# Reshaping a nanobody's interface with TusA

The starting design is a nanobody (VHH) modelled against the sulfurtransferase TusA, where it lies across a helical surface and an adjoining loop.

Target sequence: MSMQVAKTLDLKGLSCPLPIVKTAQAIKELASGQLIEALATDPGSVADFNAWCRSTGNELVEQTEQDGVFRFVIRKK

Starting nanobody: QVQLVESGGGLVQTGGSLRLSCAASGRTDDIFTVGWFRQAPGKEREFVSSILWTLGLTFYANSVKGRFTISRDNAKNTVYLQMNSLKAEDTAVYYCAARSLGDGSVVLGKYYEYWGQGTQVTVSS

Here is the predicted structure of the unmutated complex.
Amino acid sequence: MSMQVAKTLDLKGLSCPLPIVKTAQAIKELASGQLIEALATDPGSVADFNAWCRSTGNELVEQTEQDGVFRFVIRKK
Amino acid sequence: QVQLVESGGGLVQTGGSLRLSCAASGRTDDIFTVGWFRQAPGKEREFVSSILWTLGLTFYANSVKGRFTISRDNAKNTVYLQMNSLKAEDTAVYYCAARSLGDGSVVLGKYYEYWGQGTQVTVSS
């Protein structure tokens, strides 16, 4: 079952911590419980997104990697 | 250049609290991120928490989530680490670190350019 995301961010090619900055800006536009998808290529994004989600209470519901692209699906609390 | 001075360390009982301070001086408008790291005897330095200086976004290691809070006082160029519910495993030298904008994860110490002297935190039963 594919998850229905409200917004997808193309953050490929951006260096840490910019993927987090962009995601934090965009998630403000969402309502509680909605999903945002972030696609990043900097491998430091894995640690940054996990630490940021711990800080905000936003739920990291999916984290996958394929062909050097890291995919994060985050539920706004 | 940026200078960082930690304070607030000490001896505290398990379950107690301490607040660490990191005072920044010099070219503080170059700071993008401030982080707290810690190193226990015989262990590698580990990430504790970080904050984006202007944007206020915060990051926490799993081991301290819910117990530690990082914050910044913009008026004083000072970052705080409020440490609650302290455990024996929190015993370490705590270092404040800062970095400018650049490539690299905010949870990895190798990307931090400026380091304080460290302040000892000892948690006893």
């Amino acid at each position: 079952m594919s998850m229905q995301v409200a917004k997808t961010l193309d953050l490929k090619g951006l260096s840490c911590p910019l993927p987090i900055v962009k995601t934090a800006q965009a998630i403000k536009e969402l309502a509680s419980g909605q999903l945002i998808e972030a696609l990043a290529t900097d491998p430091g994004s894995v640690a940054d997104f996990n630490a940021w989600c711990r800080s905000t209470g936003n739920e990291l519901v999916e984290q996958t990697e394929q062909d050097g692209v890291f995919r994060f699906v985050i539920r706004k609390k | 250049q940026v200078q960082l001075v930690e304070s607030g360390g000490g001896l505290v009982q398990t379950g107690g609290s301490l607040r660490l301070s990191c005072a920044a001086s010099g070219r503080t408008d170059d700071i993008f991120t401030v982080g707290w790291f810690r190193q226990a005897p015989g262990k590698e330095r580990e990430f504790v928490s970080s904050i984006l200086w202007t944007l206020g976004l915060t990051f926490y290691a799993n081991s301290v989530k819910g117990r530690f809070t990082i914050s910044r006082d913009n008026a004083k160029n000072t970052v705080y680490l409020q440490m609650n519910s302290l455990k024996a495993e929190d015993t370490a030298v705590y270092y404040c670190a800062a970095r400018s904008l650049g490539d690299g994860s905010v949870v990895l110490g190798k990307y931090y350019e400026y380091w304080g002297q460290g302040t000892q935190v000892t948690v006893s039963s």

Residues are numbered sequentially along each chain, not by an antibody scheme. All structures and binding effects here are computed, and none is measured.

In the binder's CDR2, Leu55, Leu57 and Phe59 cover a hydrophobic patch formed by target Ile20, Val21, Ala24, Ala51 and Trp52. Framework residues Tyr60, Asn62 and Lys65 gather around target Arg54. CDR1 rests Phe32 on target Pro17, while CDR3 reaches from the target's Ser15–Pro17 loop to its Gly44, Ala47 and Asp48.

Each step mutates the template, meaning the best design so far, and is judged against it.

## CDR2 and CDR3 along the target's helices

The F59Y+S105K+V107I variant is dropped, as it is predicted to bind far worse. In the template, Phe59 sits against target Ile20, Ala51 and Trp52, Ser105 hydrogen-bonds to target Asp48, and Val107 touches target Ala47. The variant has no reliable pose, and the loss cannot be assigned to any one mutation.

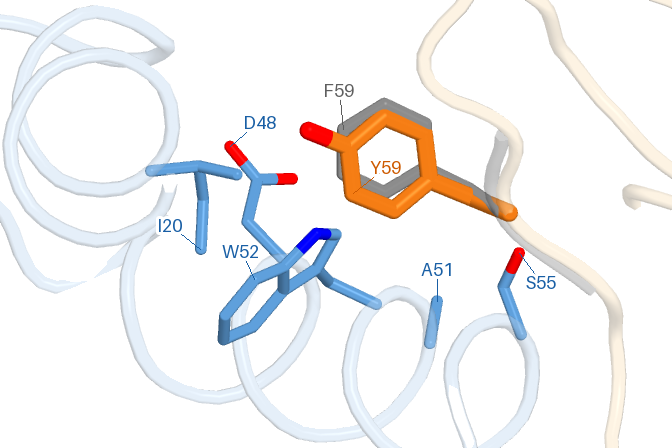
F59Y is overlaid on the template's pose near target Ile20, Ala51 and Trp52, with the old side chain gray, the new one orange and target residues blue. Each close-up shows one of several predicted models, with close polar atoms joined by dashes; a bond that most other predictions lack is treated as absent in the text.

The next step tries T58L, and binding rises, according to the model. Binder Thr58 hydrogen-bonds to target Ser55 through both backbone and side chain, while leucine keeps only the backbone bond. The hydroxyl therefore seems dispensable, although the contacts do not explain the gain. Leu58 joins the template.

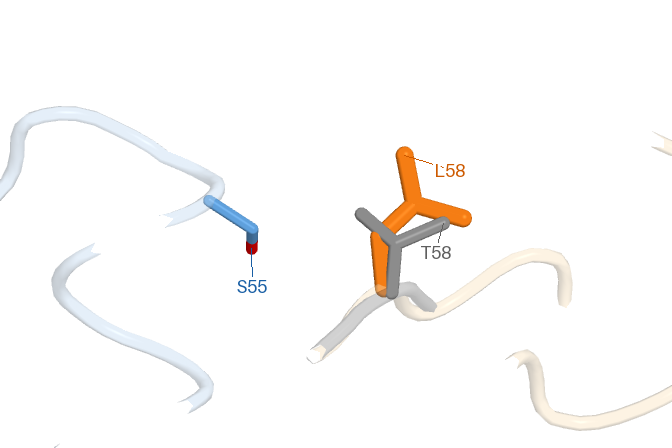
T58L is shown beside target Ser55.

## CDR3 between the target's loop and Asp48

The computed result for V106G is much weaker binding. Binder Val106 presses against target Pro17 while its backbone hydrogen-bonds to target Asp48. With glycine, the nanobody cannot be placed with confidence. Removing the side chain plausibly costs a hydrophobic contact and loosens CDR3, and valine stays.

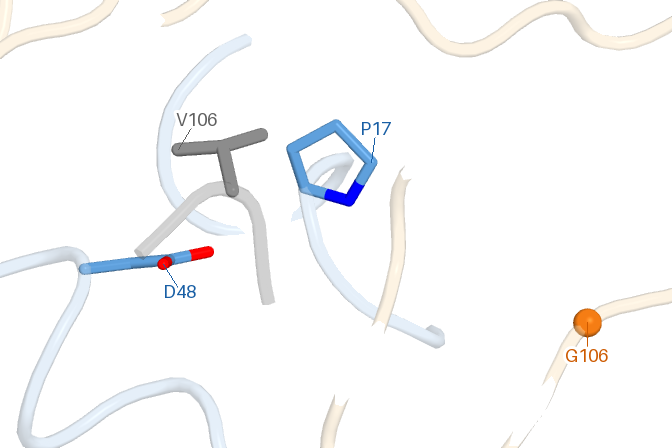
V106G is overlaid on the template's pose by target Pro17 and Asp48.

With R99V+G104W+V106R in place, predicted binding falls sharply. In the template, Arg99 only grazes target Pro17, Gly104 shares a backbone hydrogen bond with target Cys16, and Val106 lies on target Pro17. No dependable pose emerges for the variant, which is discarded. Bulk at 104 or charge at 106 could disturb the fit, but this step cannot separate the mutations.

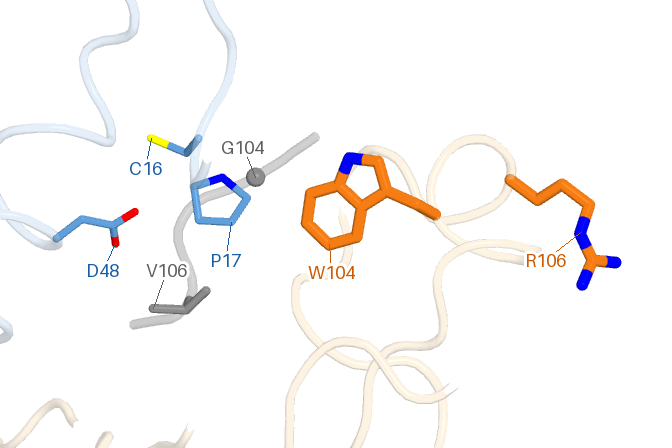
G104W+V106R is overlaid on the template's pose around target Cys16, Pro17 and Asp48.

S105V likely makes a far poorer binder than the template. Binder Ser105 nestles against target Gly44 and hydrogen-bonds to target Asp48. The variant's placement is uncertain, but valine has no hydroxyl to offer a carboxylate, and its branch may crowd the site. Serine is retained.

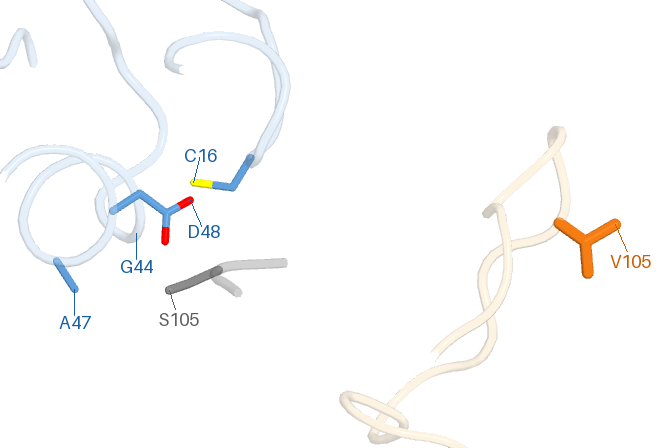
S105V is overlaid on the template's pose near target Gly44 and Asp48.

In silico, the G102K+D103Y variant's affinity improves over the template. Binder position 102 only brushes target Cys16 and Pro17, whether it is glycine or lysine. Binder Asp103 leans on target Ser15, whereas tyrosine just skims target Ser15 and Cys16. These contacts do not account for the gain, which might reflect altered charge or loop shape. Both mutations are carried forward.

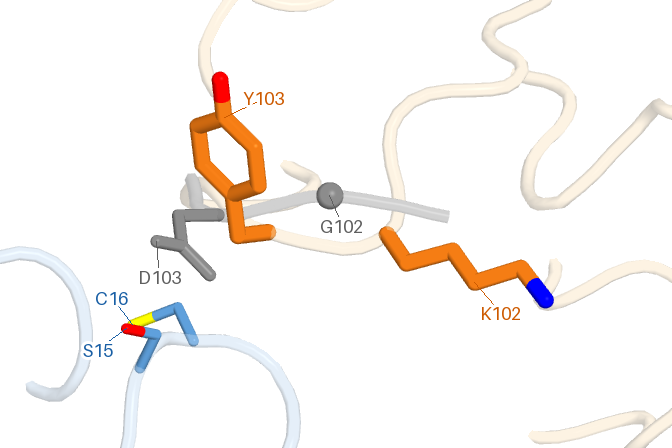
G102K+D103Y is shown alongside target Ser15 and Cys16.

## The target's Val21 patch and the CDR3 contacts

The L55M+K102V variant is set aside because it is predicted to bind worse. Methionine meets target Val21 as leucine does, and binder position 102 remains peripheral. Elsewhere, binder Tyr103 gains contact with target Ser15 and Leu18, while binder Ser105 loses its packing against target Gly44. CDR3 may have shifted, but neither mutation can be singled out.

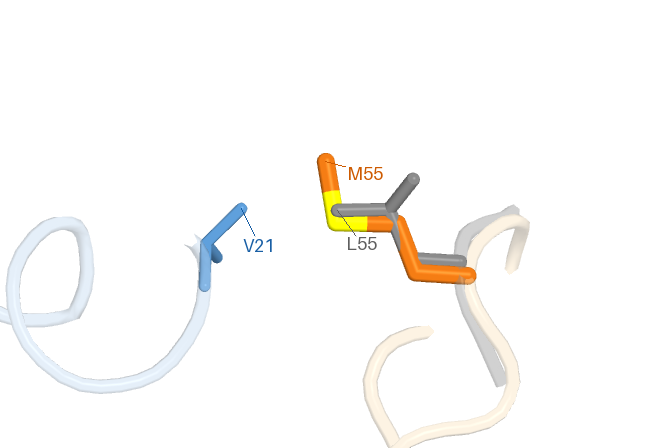
L55M is shown next to target Val21.

When G104A+S105N is tried, modelled binding drops steeply. Binder Ala104 keeps the backbone bond to target Cys16, and binder Tyr103 gains contact with target Leu18. Binder Asn105 lies against target Cys16 and Gly44 but lacks serine's hydrogen bond to target Asp48. That missing bond, strain from replacing glycine, or both could be responsible. The template is unchanged.

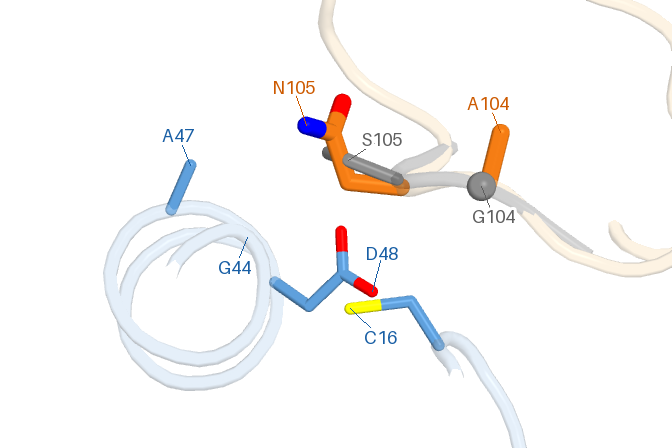
G104A+S105N is shown among target Cys16, Gly44, Ala47 and Asp48.

For F32G+S105I, the computation gives far weaker binding. The pair removes both the ring that covers target Pro17 and the hydroxyl that bonds to target Asp48, and no trustworthy pose results. The outcome resembles that of S105V, although losing binder Phe32 may also matter. Neither mutation is kept.

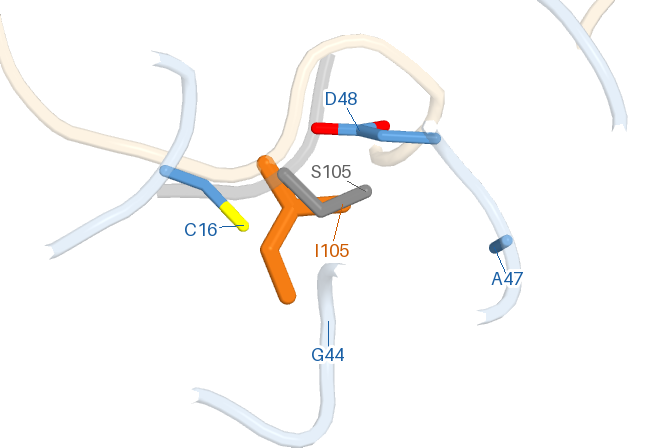
S105I is shown near target Cys16, Gly44, Ala47 and Asp48.

With T33V+W53L+L55Y in place, predicted binding rises. Binder positions 33 and 53 have no persistent contact with the target before or after, and Tyr55 takes over leucine's contact with target Val21. The broad ring may cover that valine better, or the other mutations may help shape the binder's loops. The credit belongs to the set, and all three enter the template.

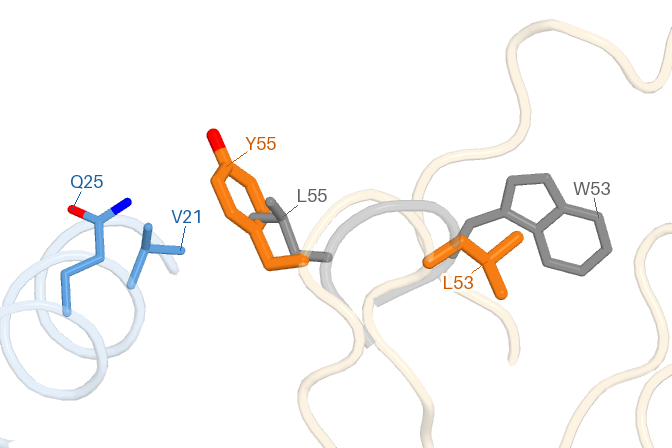
W53L+L55Y is shown with target Val21 and Gln25.

## Around target Cys16, Pro17 and Asp48

Putting G104S+S105G into the nanobody likely gives a much poorer binder than the template. The original Gly104 bonds to the backbone of target Cys16, and the original Ser105 to target Asp48. Swapping them leaves no convincing pose, so the template stands. Small size alone seems insufficient, and the exact placement of glycine and hydroxyl probably matters.

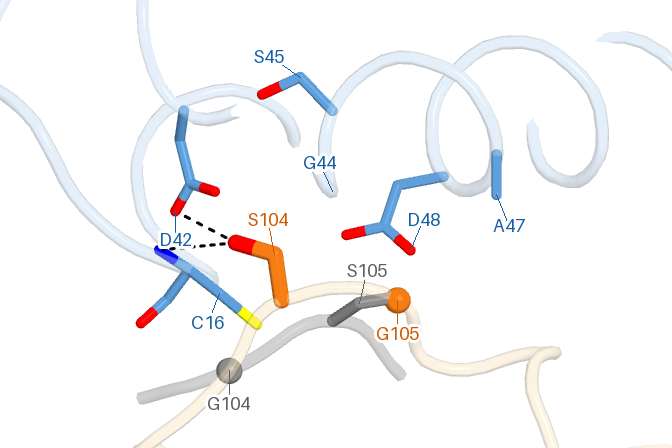
G104S+S105G is shown amid target Cys16, Asp42, Gly44 and Asp48.

In silico, the V106I variant's affinity declines relative to the template. Isoleucine preserves valine's contact with target Pro17 and its backbone bond to target Asp48, and it also presses against that aspartate. Extra hydrocarbon beside a hydrogen-bonded carboxylate may be unfavorable, so an added contact need not help. Valine remains.

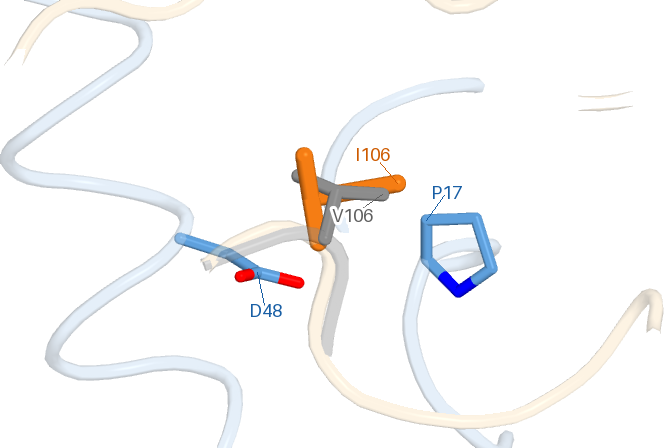
V106I is shown with target Pro17 and Asp48.

The L52I+S105Y variant is rejected, with far worse predicted binding. Binder position 52 touches target Pro17 as either residue. Binder Tyr105 spreads over target Cys16, Asp42 and Gly44, hydrogen-bonding to Asp42 instead of Asp48. Binder Val106 and Val107 gain contacts with target Asp48, but binder Phe32 loses target Pro17. The new contacts apparently fail to make up for the old, though neither mutation is tested alone.

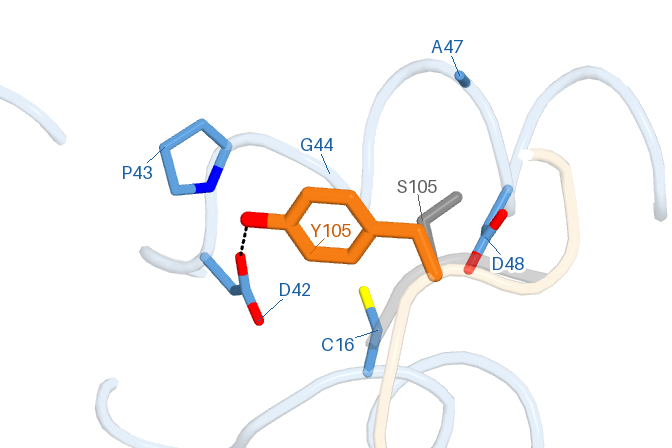
S105Y is shown near target Cys16, Asp42, Gly44 and Asp48.

## Target Ser55, Ala47 and the Ser15–Pro17 loop

The next step tries L58I+V107T, and binding holds about steady in the model. Binder Ile58 keeps the backbone bond to target Ser55 and adds packing there, while binder Thr107 meets target Ala47 as the similarly shaped valine does. Binder Phe59 also gains contact with target Asp48. With no clear benefit, the pair is not adopted.

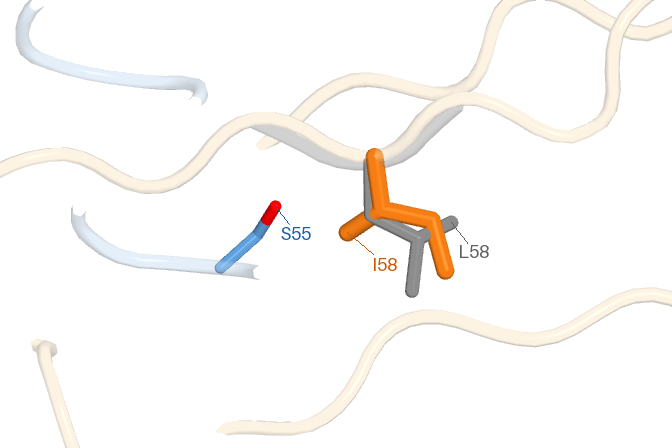
L58I is shown beside target Ser55.

Computed binding for Y103F is essentially unaltered. Either ring makes only glancing contact with target Ser15, Cys16 and Pro17, which suggests that the hydroxyl contributes little. Tyr103 stays in the template.

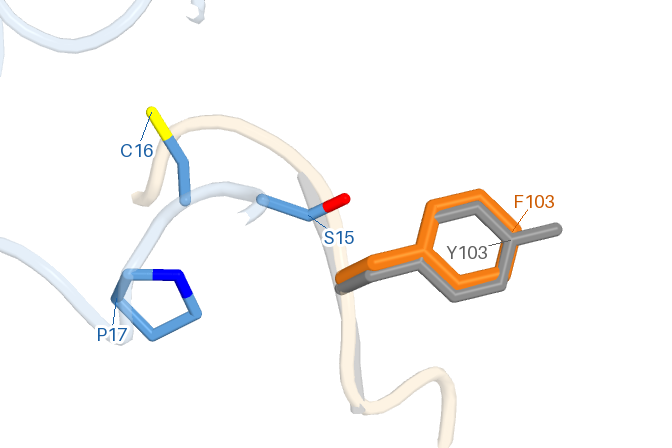
Y103F is shown alongside target Ser15, Cys16 and Pro17.

With G104L in place, predicted binding falls a long way. The backbone bond to target Cys16 survives and binder Phe59 gains contact with target Asp48, so the contacts do not explain the loss. Glycine, which is kept, may permit a backbone shape or close approach that is costly for residues with side chains.

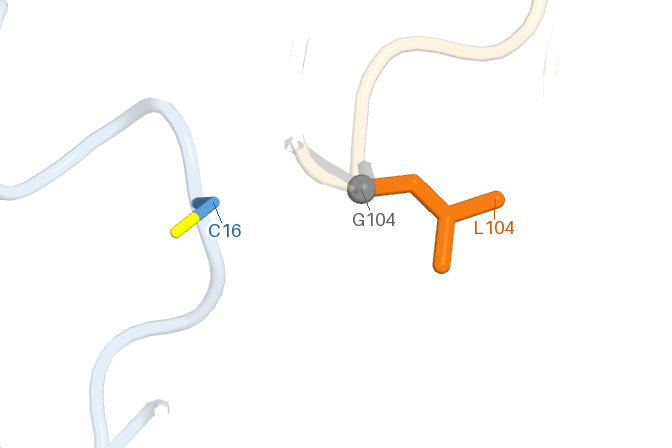
G104L is shown next to target Cys16.

## The whole interface

The best design carries T33V+W53L+L55Y+T58L+G102K+D103Y and is predicted to bind far better than the starting nanobody, with a confidently modelled interface.

Final nanobody: QVQLVESGGGLVQTGGSLRLSCAASGRTDDIFVVGWFRQAPGKEREFVSSILLTYGLLFYANSVKGRFTISRDNAKNTVYLQMNSLKAEDTAVYYCAARSLKYGSVVLGKYYEYWGQGTQVTVSS

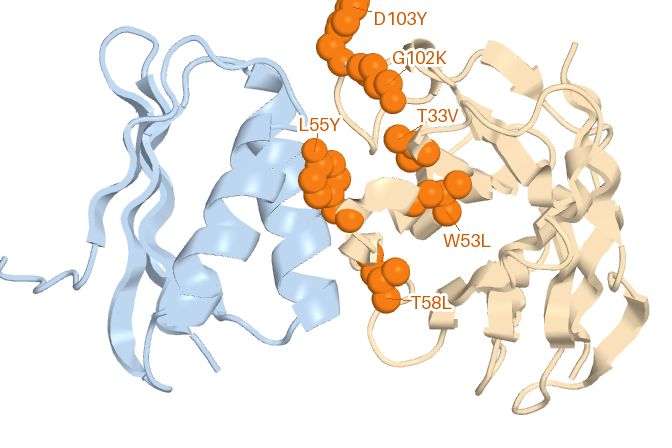
The final complex is shown with TusA pale blue, the nanobody pale orange and side chains that differ from the start as orange spheres.

The predictions favor an intact Gly104–Ser105–Val106 segment in the binder's CDR3. Glycine pairs with the backbone of target Cys16, serine offers a small hydroxyl to target Asp48, and valine covers target Pro17 while its backbone bonds to that same aspartate. Every variant that alters this segment fares worse, including single mutations at each position.

They also favor hydrophobic cover from binder Phe32 and Leu52 on target Pro17, binder Tyr55 and Leu57 on target Val21, and binder Phe59 on target Ile20, Ala51 and Trp52, although none of these is tested alone. Binder Tyr60, never mutated, adds backbone bonds to target Ala51 and Arg54. Binder position 58 holds target Ser55 through its backbone and does better with leucine than threonine.

The binder appears to have some latitude at 58, 103 and 107, where similar side chains are tolerated. The changes to avoid are adding a side chain at 104, replacing the serine at 105, and shrinking or enlarging the valine at 106, even when the model shows new contacts.